Student: What surface does this 89-residue minibinder cover? Its target is a LAGLIDADG homing endonuclease domain-containing protein from Candidatus Wolfebacteria.

Target sequence: MELWLIGVMLYWAEGGKSIRGIVRFSNSDPEMIKIIMAFFRKICRVPEEKFRGYIHIHPHLDYKKAEKYRSSIANIPLSKFYKTYRKMNRFSKNKKDNLPFGTFDVYILSTELFLKISGWARGIFGSYHK

Starting binder: SKKRVKEAIKLLNNIFTQLANDPDMPHEALIGIMADKLEVYAEKGFSKEELEAIADFMVSFGREKAGFSEKDIKKLIKKQKKVIKKYHN

Co-folded model of the target and the binder:
């Protein structure tokens, strides 16, 4: 019950809501990724073969380190990662680009799950309008 | 049947238009997503002919709307053939 409410509200706050049929959660924080993955696995019962990973990382940073880190945090095999956008022309030697492991996306291509999470979130919000 | 293929193409057109307009979505990632969406329909029991129609739409979209090179198109077709063969071999 607690994980269900945490996962629904976290997805509503940080998850992709605009593309019907694509469940996408983006975050740089490993603790947010761990929580959302537990929600997807334990509450949503997403089969492991349905998970895909994707990393947004600046081209000057170590992509291979980021892959290994993100794979270990999410427990998603590297073979399930979409290719990273590595040709972004953003260059910076300054301190403002301090995400050594970038931002991680988890994708689940499921209309049914998208609608289920959306329905759960709307049901929760509906209970507080009165 | 023709009806469910038309419905799938309508949904996919909306999805791919949004993804193609995302500046952080490289062609190779979109190709991967396209192949994975084709597999979703294969898992739902779409026929070989229905999957081929959806795959043809994805190729046309890639060429006409997403700016896929011929190298990108070859990669997409290879992945699509692998999906269809897995379910209709």
């Amino acid at each position: 019950m607690e994980l269900w409410l945490i996962g629904v509200m976290l997805y509503w706050a940080e998850g992709g809501k605009s593309i019907r049929g694509i469940v996408r959660f983006s975050n740089s924080d490993p603790e947010m990724i761990k929580i959302i993955m537990a929600f997807f696995r334990k509450i949503c019962r997403v089969p492991e073969e349905k998970f895909r990973g994707y990393i947004h990382i600046h081209p000057h940073l170590d992509y291979k380190k980021a892959e290994k880190y993100r794979s270990s945090i999410a427990n998603i095999p590297l073979s399930k990662f979409y290719k990273t956008y590595r040709k972004m022309n953003r260059f910076s030697k300054n301190k403002k680009d301090n995400l050594p492991f970038g931002t991680f996306d988890v994708y689940i291509l499921s209309t049914e799950l998208f609608l289920k999470i959306s329905g759960w979130a709307r049901g929760i919000f509906g209970s507080y309008h009165k | 049947s023709k009806k469910r293929v038309k419905e799938a193409i309508k949904l996919l057109n909306n999805i791919f238009t949004q993804l193609a307009n995302d500046p952080d979505m490289p062609h190779e990632a979109l190709i991967g997503i396209m192949a994975d969406k084709l597999e979703v329909y294969a898992e739902k029991g779409f026929s070989k002919e229905e999957l081929e129609a959806i795959a043809d739409f994805m190729v046309s979209f890639g060429r006409e709307k997403a700016g896929f090179s011929e190298k990108d198109i070859k990669k997409l077709i290879k992945k699509q053939k692998k999906v269809i063969k897995k379910y209709h071999n």

Tutor: It covers several strands and their neighboring loops, a mix of aromatic, aliphatic and charged side chains. All structures and binding outcomes here are computed predictions, not measurements. Each round is compared with the baseline, the best design so far.

Student: What happens with D24Q and K37I?

Tutor: Together they are predicted to impair binding greatly. Binder D24, in a loop, has a backbone hydrogen bond to target Y54 and rests against target H56, while K37, in helix 2, lies against target L109. The variant cannot be placed reliably, and neither mutation can be blamed alone.

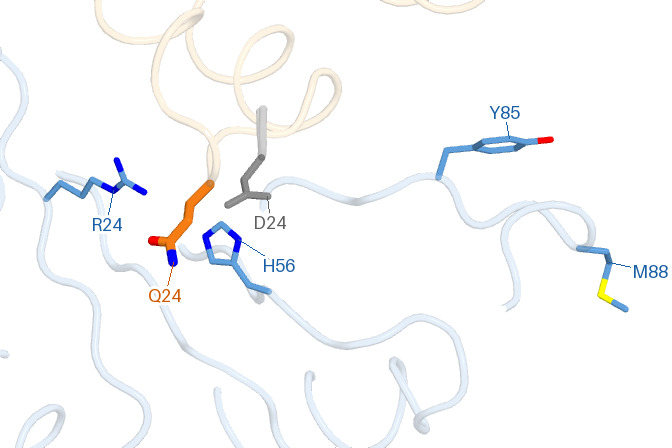
D24Q near target R24, H56 and Y85, with the old side chain gray, the new one orange and target residues blue. Only one of the repeated predictions is pictured each time, with dashes for its possible hydrogen bonds; the text counts only contacts that most of the models share.

Student: And A29D, in helix 2?

Tutor: Predicted binding is sharply reduced. The alanine just grazes target Y54, Y82 and K83, and with aspartate the binder's position becomes uncertain. A carboxylate may be hard to accommodate so close to those rings.

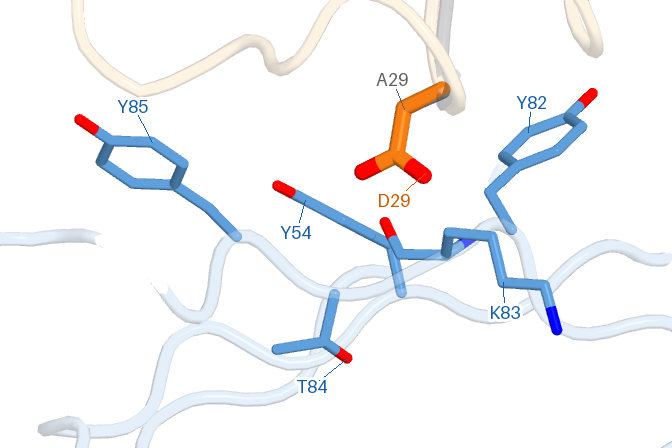
A29D beside target Y54, Y82 and K83.

Student: What does D56K do in helix 3?

Tutor: Predicted binding is essentially unchanged. Neither side chain makes lasting contact with the target, which probably explains why reversing the charge is tolerated. The baseline keeps D56.

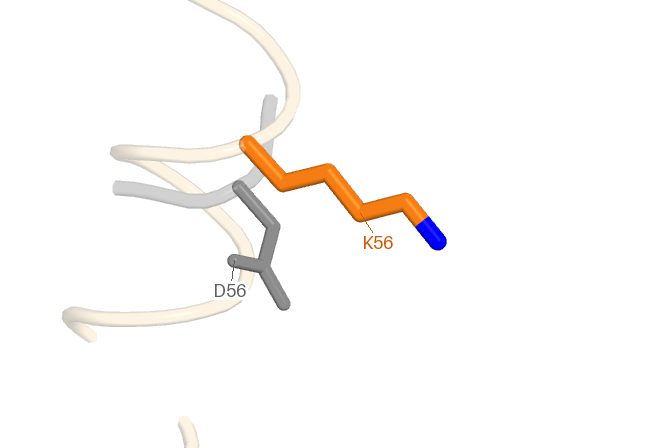
D56K, with no target residue close enough to show.

Student: How about D36E, in helix 2?

Tutor: It is far inferior by the score. D36 forms a salt bridge with target R52, and both hydrogen bonds to and leans on target Y82. Glutamate keeps the charge but yields no dependable complex, suggesting that the carboxylate's reach matters.

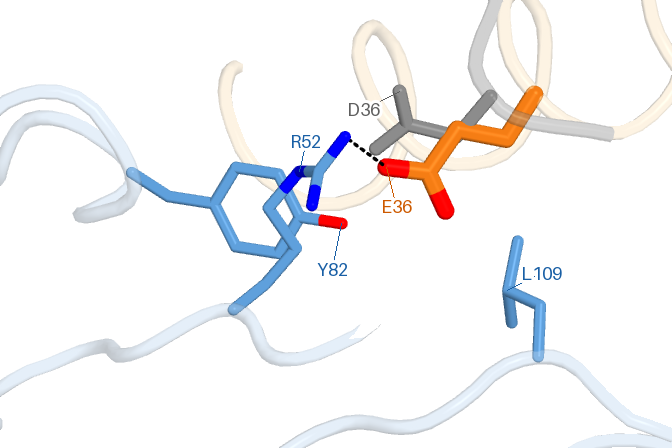
D36E with target R52, Y82 and L109.

Student: What about L19F, in helix 1, with K37I?

Tutor: Predicted binding is heavily reduced. Binder L19 nestles against target I19 and I22, and K37 against target L109, but the variant has no well-defined placement. Phenylalanine may crowd the isoleucines, although K37I, shared with the first round, could also be responsible.

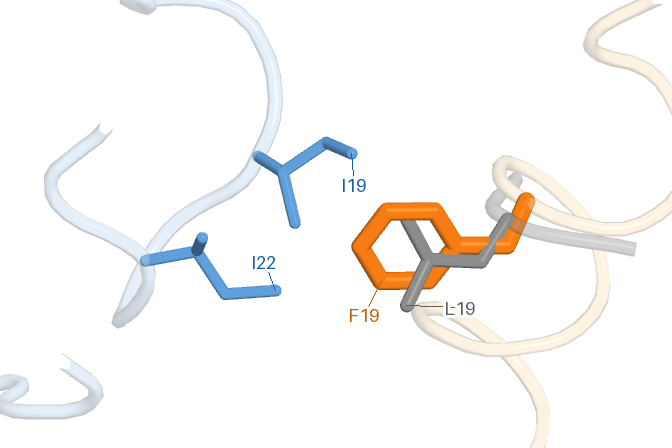
L19F next to target I19 and I22.

Student: And Q18H with E43Q?

Tutor: This pair is predicted to impair binding. Histidine touches target I19 just as binder Q18 does, while neutralizing binder E43 removes its salt bridge to target K50. Their separate effects are unknown, and the starting design remains the baseline.

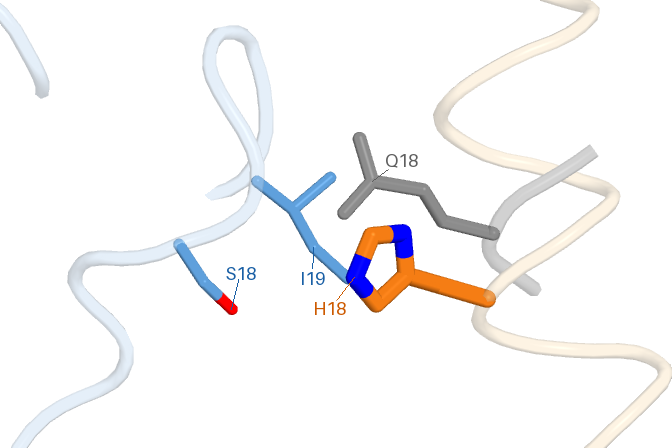
Q18H near target S18 and I19.

Student: How do P26N and K37R fare?

Tutor: Predicted binding is greatly improved, and both enter the baseline. The loop proline lies against target Y54 and Y85. Asparagine keeps the Y85 contact and hydrogen bonds to Y54 and the target's K83 backbone. Arginine still touches target L109, adding hydrogen bonds to target T111 and the G21 backbone. Both offer new polar connections, so neither gets sole credit.

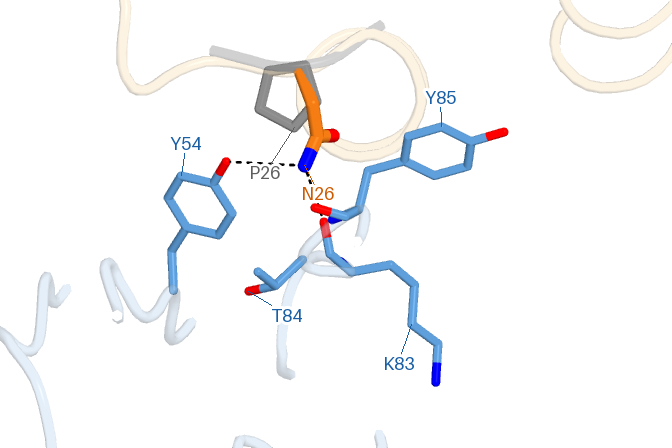
P26N among target Y54, K83 and Y85.

Student: What if we then make N26M?

Tutor: Predicted binding is about the same. Methionine gives up the asparagine's contacts and instead makes a backbone hydrogen bond to target Y54. The asparagine's side-chain bonds therefore seem dispensable, though the baseline retains N26.

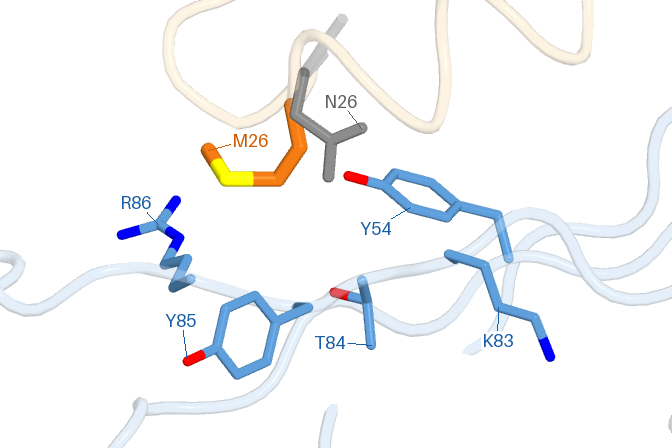
N26M with target Y54, K83 and Y85.

Student: What comes of I15V plus D36N?

Tutor: The combination is far inferior by the score. The binder sits differently: residue 15 leaves target I19 and I22 for Y54, and residue 36 leaves target R52 and Y82 for I19. Less hydrophobic bulk, the missing charge, or both could unsettle the original arrangement.

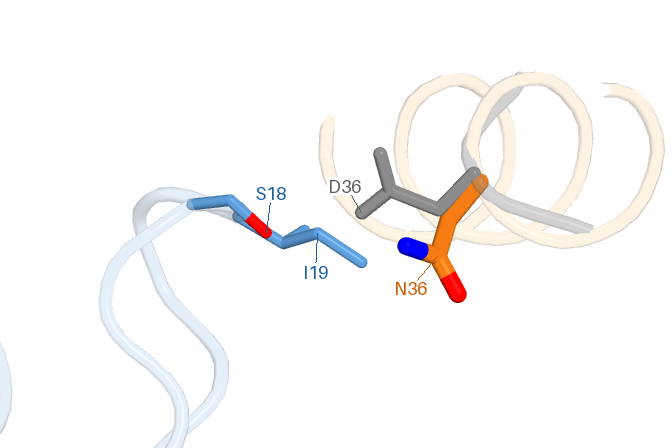
D36N near target S18 and I19.

Student: And A29E?

Tutor: It is predicted to impair binding severely. In this baseline, A29 rests on target Y54, whereas the glutamate variant finds no convincing fit. As with aspartate, either size or charge could be the trouble.

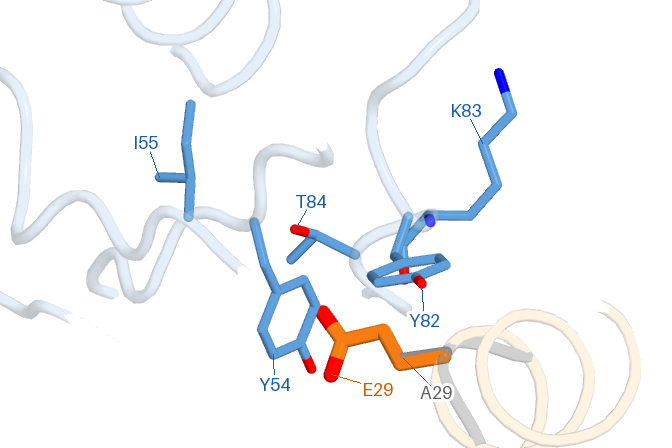
A29E beside target Y54, Y82 and K83.

Student: What does I15L do in helix 1?

Tutor: Predicted binding is strongly reduced. Leucine touches target I19 and I22 as isoleucine does, but binder Q18 loses a hydrogen bond to the target's S18 backbone. Different branching may nudge the helix, though the contacts hardly explain so large a drop.

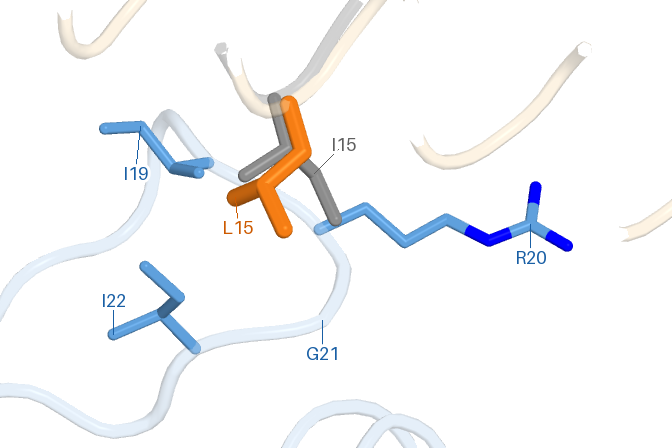
I15L with target I19, G21 and I22.

Student: And L19I?

Tutor: It is much inferior by the score. The binder's leucine touches both target I19 and I22, while isoleucine reaches only I22. Branching nearer the backbone seems to fit this patch less well, despite similar hydrophobicity.

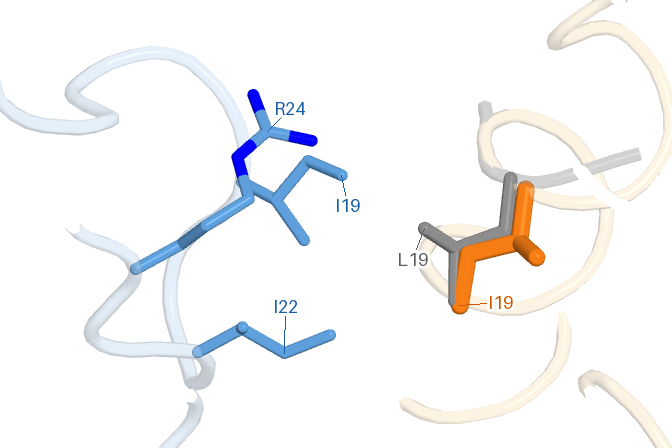
L19I near target I19, I22 and R24.

Student: How does E43D turn out, in helix 2?

Tutor: It is predicted to improve binding and joins the baseline. The shorter acid loses the salt bridge to target K50 and gains no partner. Elsewhere, binder D24 pairs with target K87, M25 touches target Y54, and the N26 backbone hydrogen bonds to Y54. The binder may settle more closely at its loop. Losing the K50 bridge is thus not necessarily what hurts Q18H with E43Q.

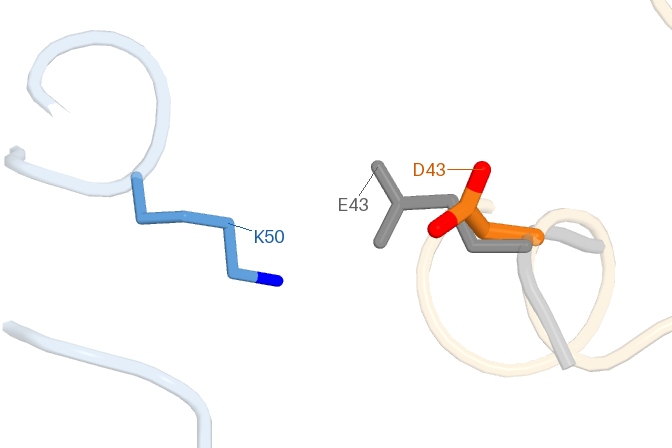
E43D with target K50.

Student: What about I33T, in the same helix?

Tutor: Predicted binding is reduced by a wide margin. I33 lies against target Y82, Y107 and L109. With threonine, the binder shifts and this residue merely brushes target I19 and I22. A smaller, polar side chain probably cannot hold that hydrophobic cluster.

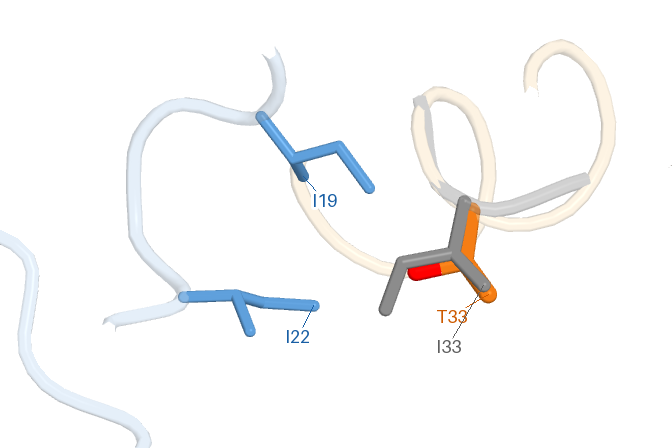
I33T near target I19 and I22.

Student: And D24W with D36I?

Tutor: They are predicted to impair binding drastically. The two aspartates supply salt bridges to target K87 and R52, plus contacts with target Y54, H56 and Y82. Hydrophobic replacements cannot pair with those charges, and no trustworthy complex emerges. Either mutation could account for it.

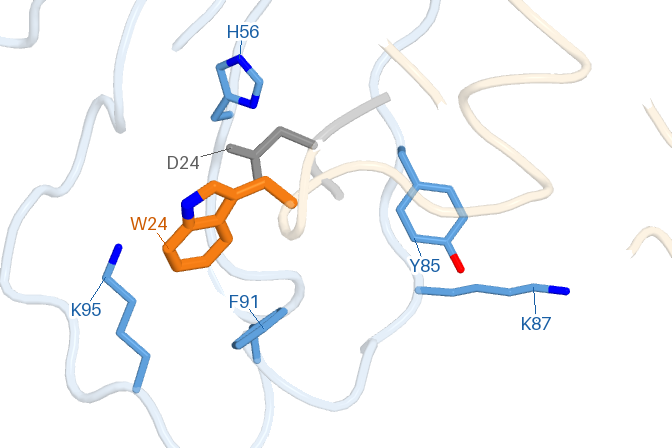
D24W among target H56, Y85 and K87.

Student: What is the result of N26W?

Tutor: It is inferior by the score. Tryptophan keeps the backbone bond to target Y54 and spreads over target T84, Y85 and R86, while binder A29 gains a backbone bond to target K83. The asparagine's other hydrogen bonds go, as does binder D24's bridge to target K87. Since methionine is tolerated in an earlier baseline, the ring's bulk is a likelier cause than lost polarity.

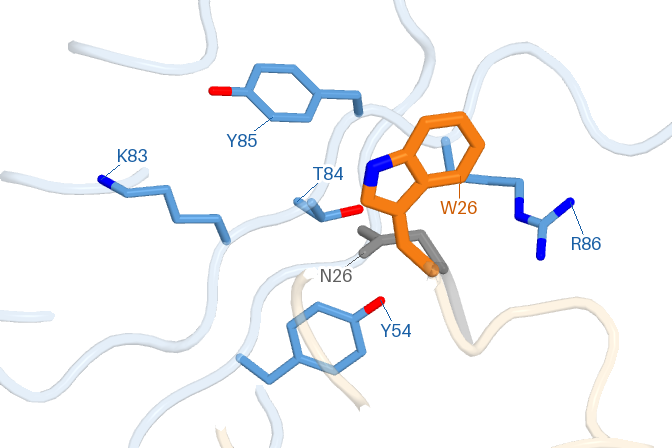
N26W with target Y54, T84, Y85 and R86.

Student: And D22E, in the loop?

Tutor: Predicted binding is practically unchanged, so D22 stays. Either acid forms a salt bridge with target R24. Nearby contacts reshuffle, with binder D24 trading target K87 for a hydrogen bond to H56 and a contact with Y85. This position appears more forgiving of length than 36.

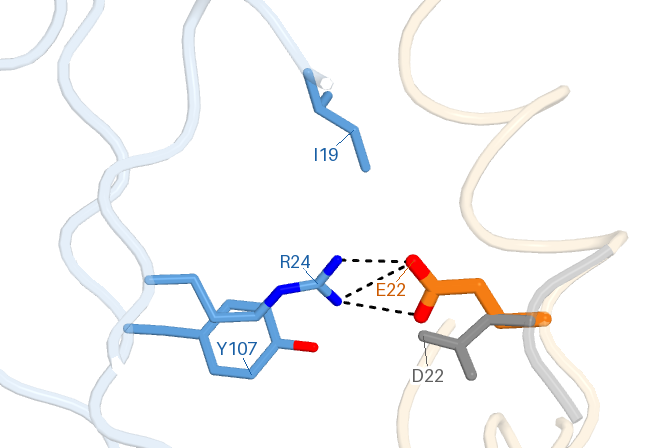
D22E near target I19, R24 and Y107.

Student: What about L11A with D22S?

Tutor: Predicted binding is greatly reduced. Binder L11 rests against target R20, and D22 pairs with target R24. Alanine removes hydrophobic surface and serine removes the charge, leaving the placement unresolved. Their contributions cannot be separated.

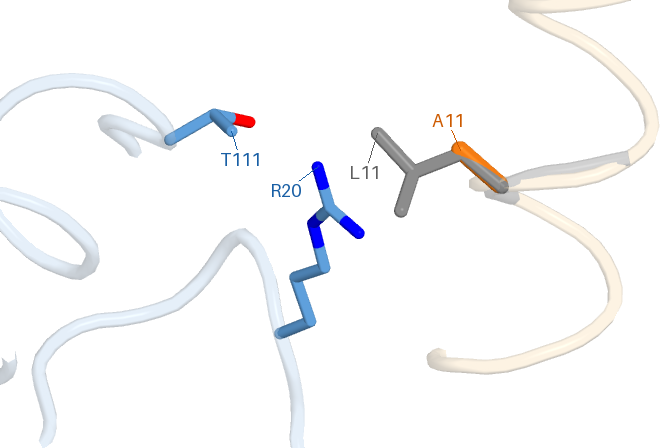
L11A beside target R20 and T111.

Student: How does R37Y do?

Tutor: It is superior by the score and is kept. Tyrosine preserves arginine's hydrogen bond to the target's G21 backbone, drops the one to target T111, and lies against target G21 and L109. Binder I15 also gains contact with G21. The ring plausibly adds snug packing while the hydroxyl serves the backbone.

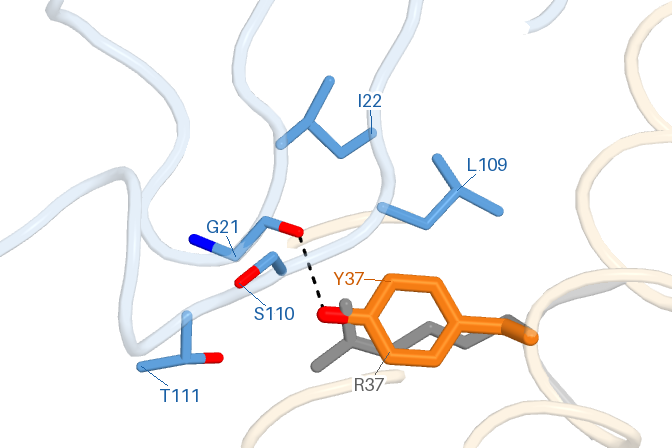
R37Y with target G21, L109 and T111.

Student: Which design comes out best overall?

Tutor: The one carrying P26N, K37Y and E43D. Its predicted binding is greatly improved over the start, and its interface is modelled with confidence.

Final binder: SKKRVKEAIKLLNNIFTQLANDPDMNHEALIGIMADYLEVYADKGFSKEELEAIADFMVSFGREKAGFSEKDIKKLIKKQKKVIKKYHN

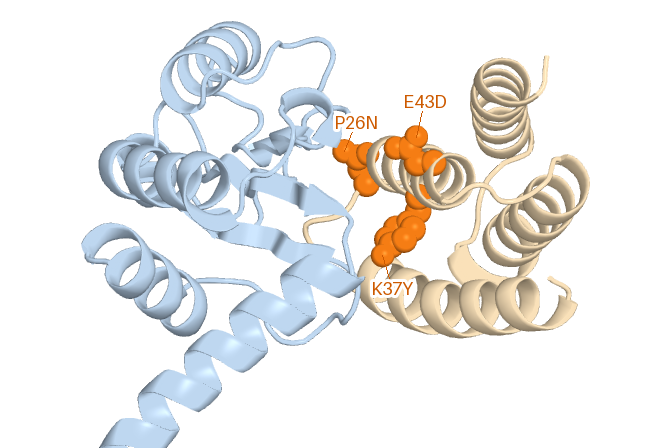
The final complex, with the target pale blue, the binder pale orange and side chains that differ from the start as orange spheres.

Student: So what does this target want from a binder?

Tutor: The predictions favor precisely shaped hydrophobic residues: binder I15 and L19 against target I19 and I22, and binder I33 against target Y82, Y107 and L109. They favor a short acid at binder 36 for target R52 and Y82, alanine at 29 beside target Y54, and tyrosine at 37, combining packing with a hydrogen bond to target G21.

In the binder's loop, either acid suits 22 opposite target R24, and asparagine or methionine suits 26. Binder L11 and D24 seem worth keeping, though they are only changed in pairs. Aspartate is preferred at 43, even without a salt bridge.

The predictions argue against acids at binder 29, tryptophan at 26, threonine at 33 and glutamate at 36. They also discourage swapping leucine and isoleucine at 15 or 19, where similar chemistry appears to be no substitute for shape.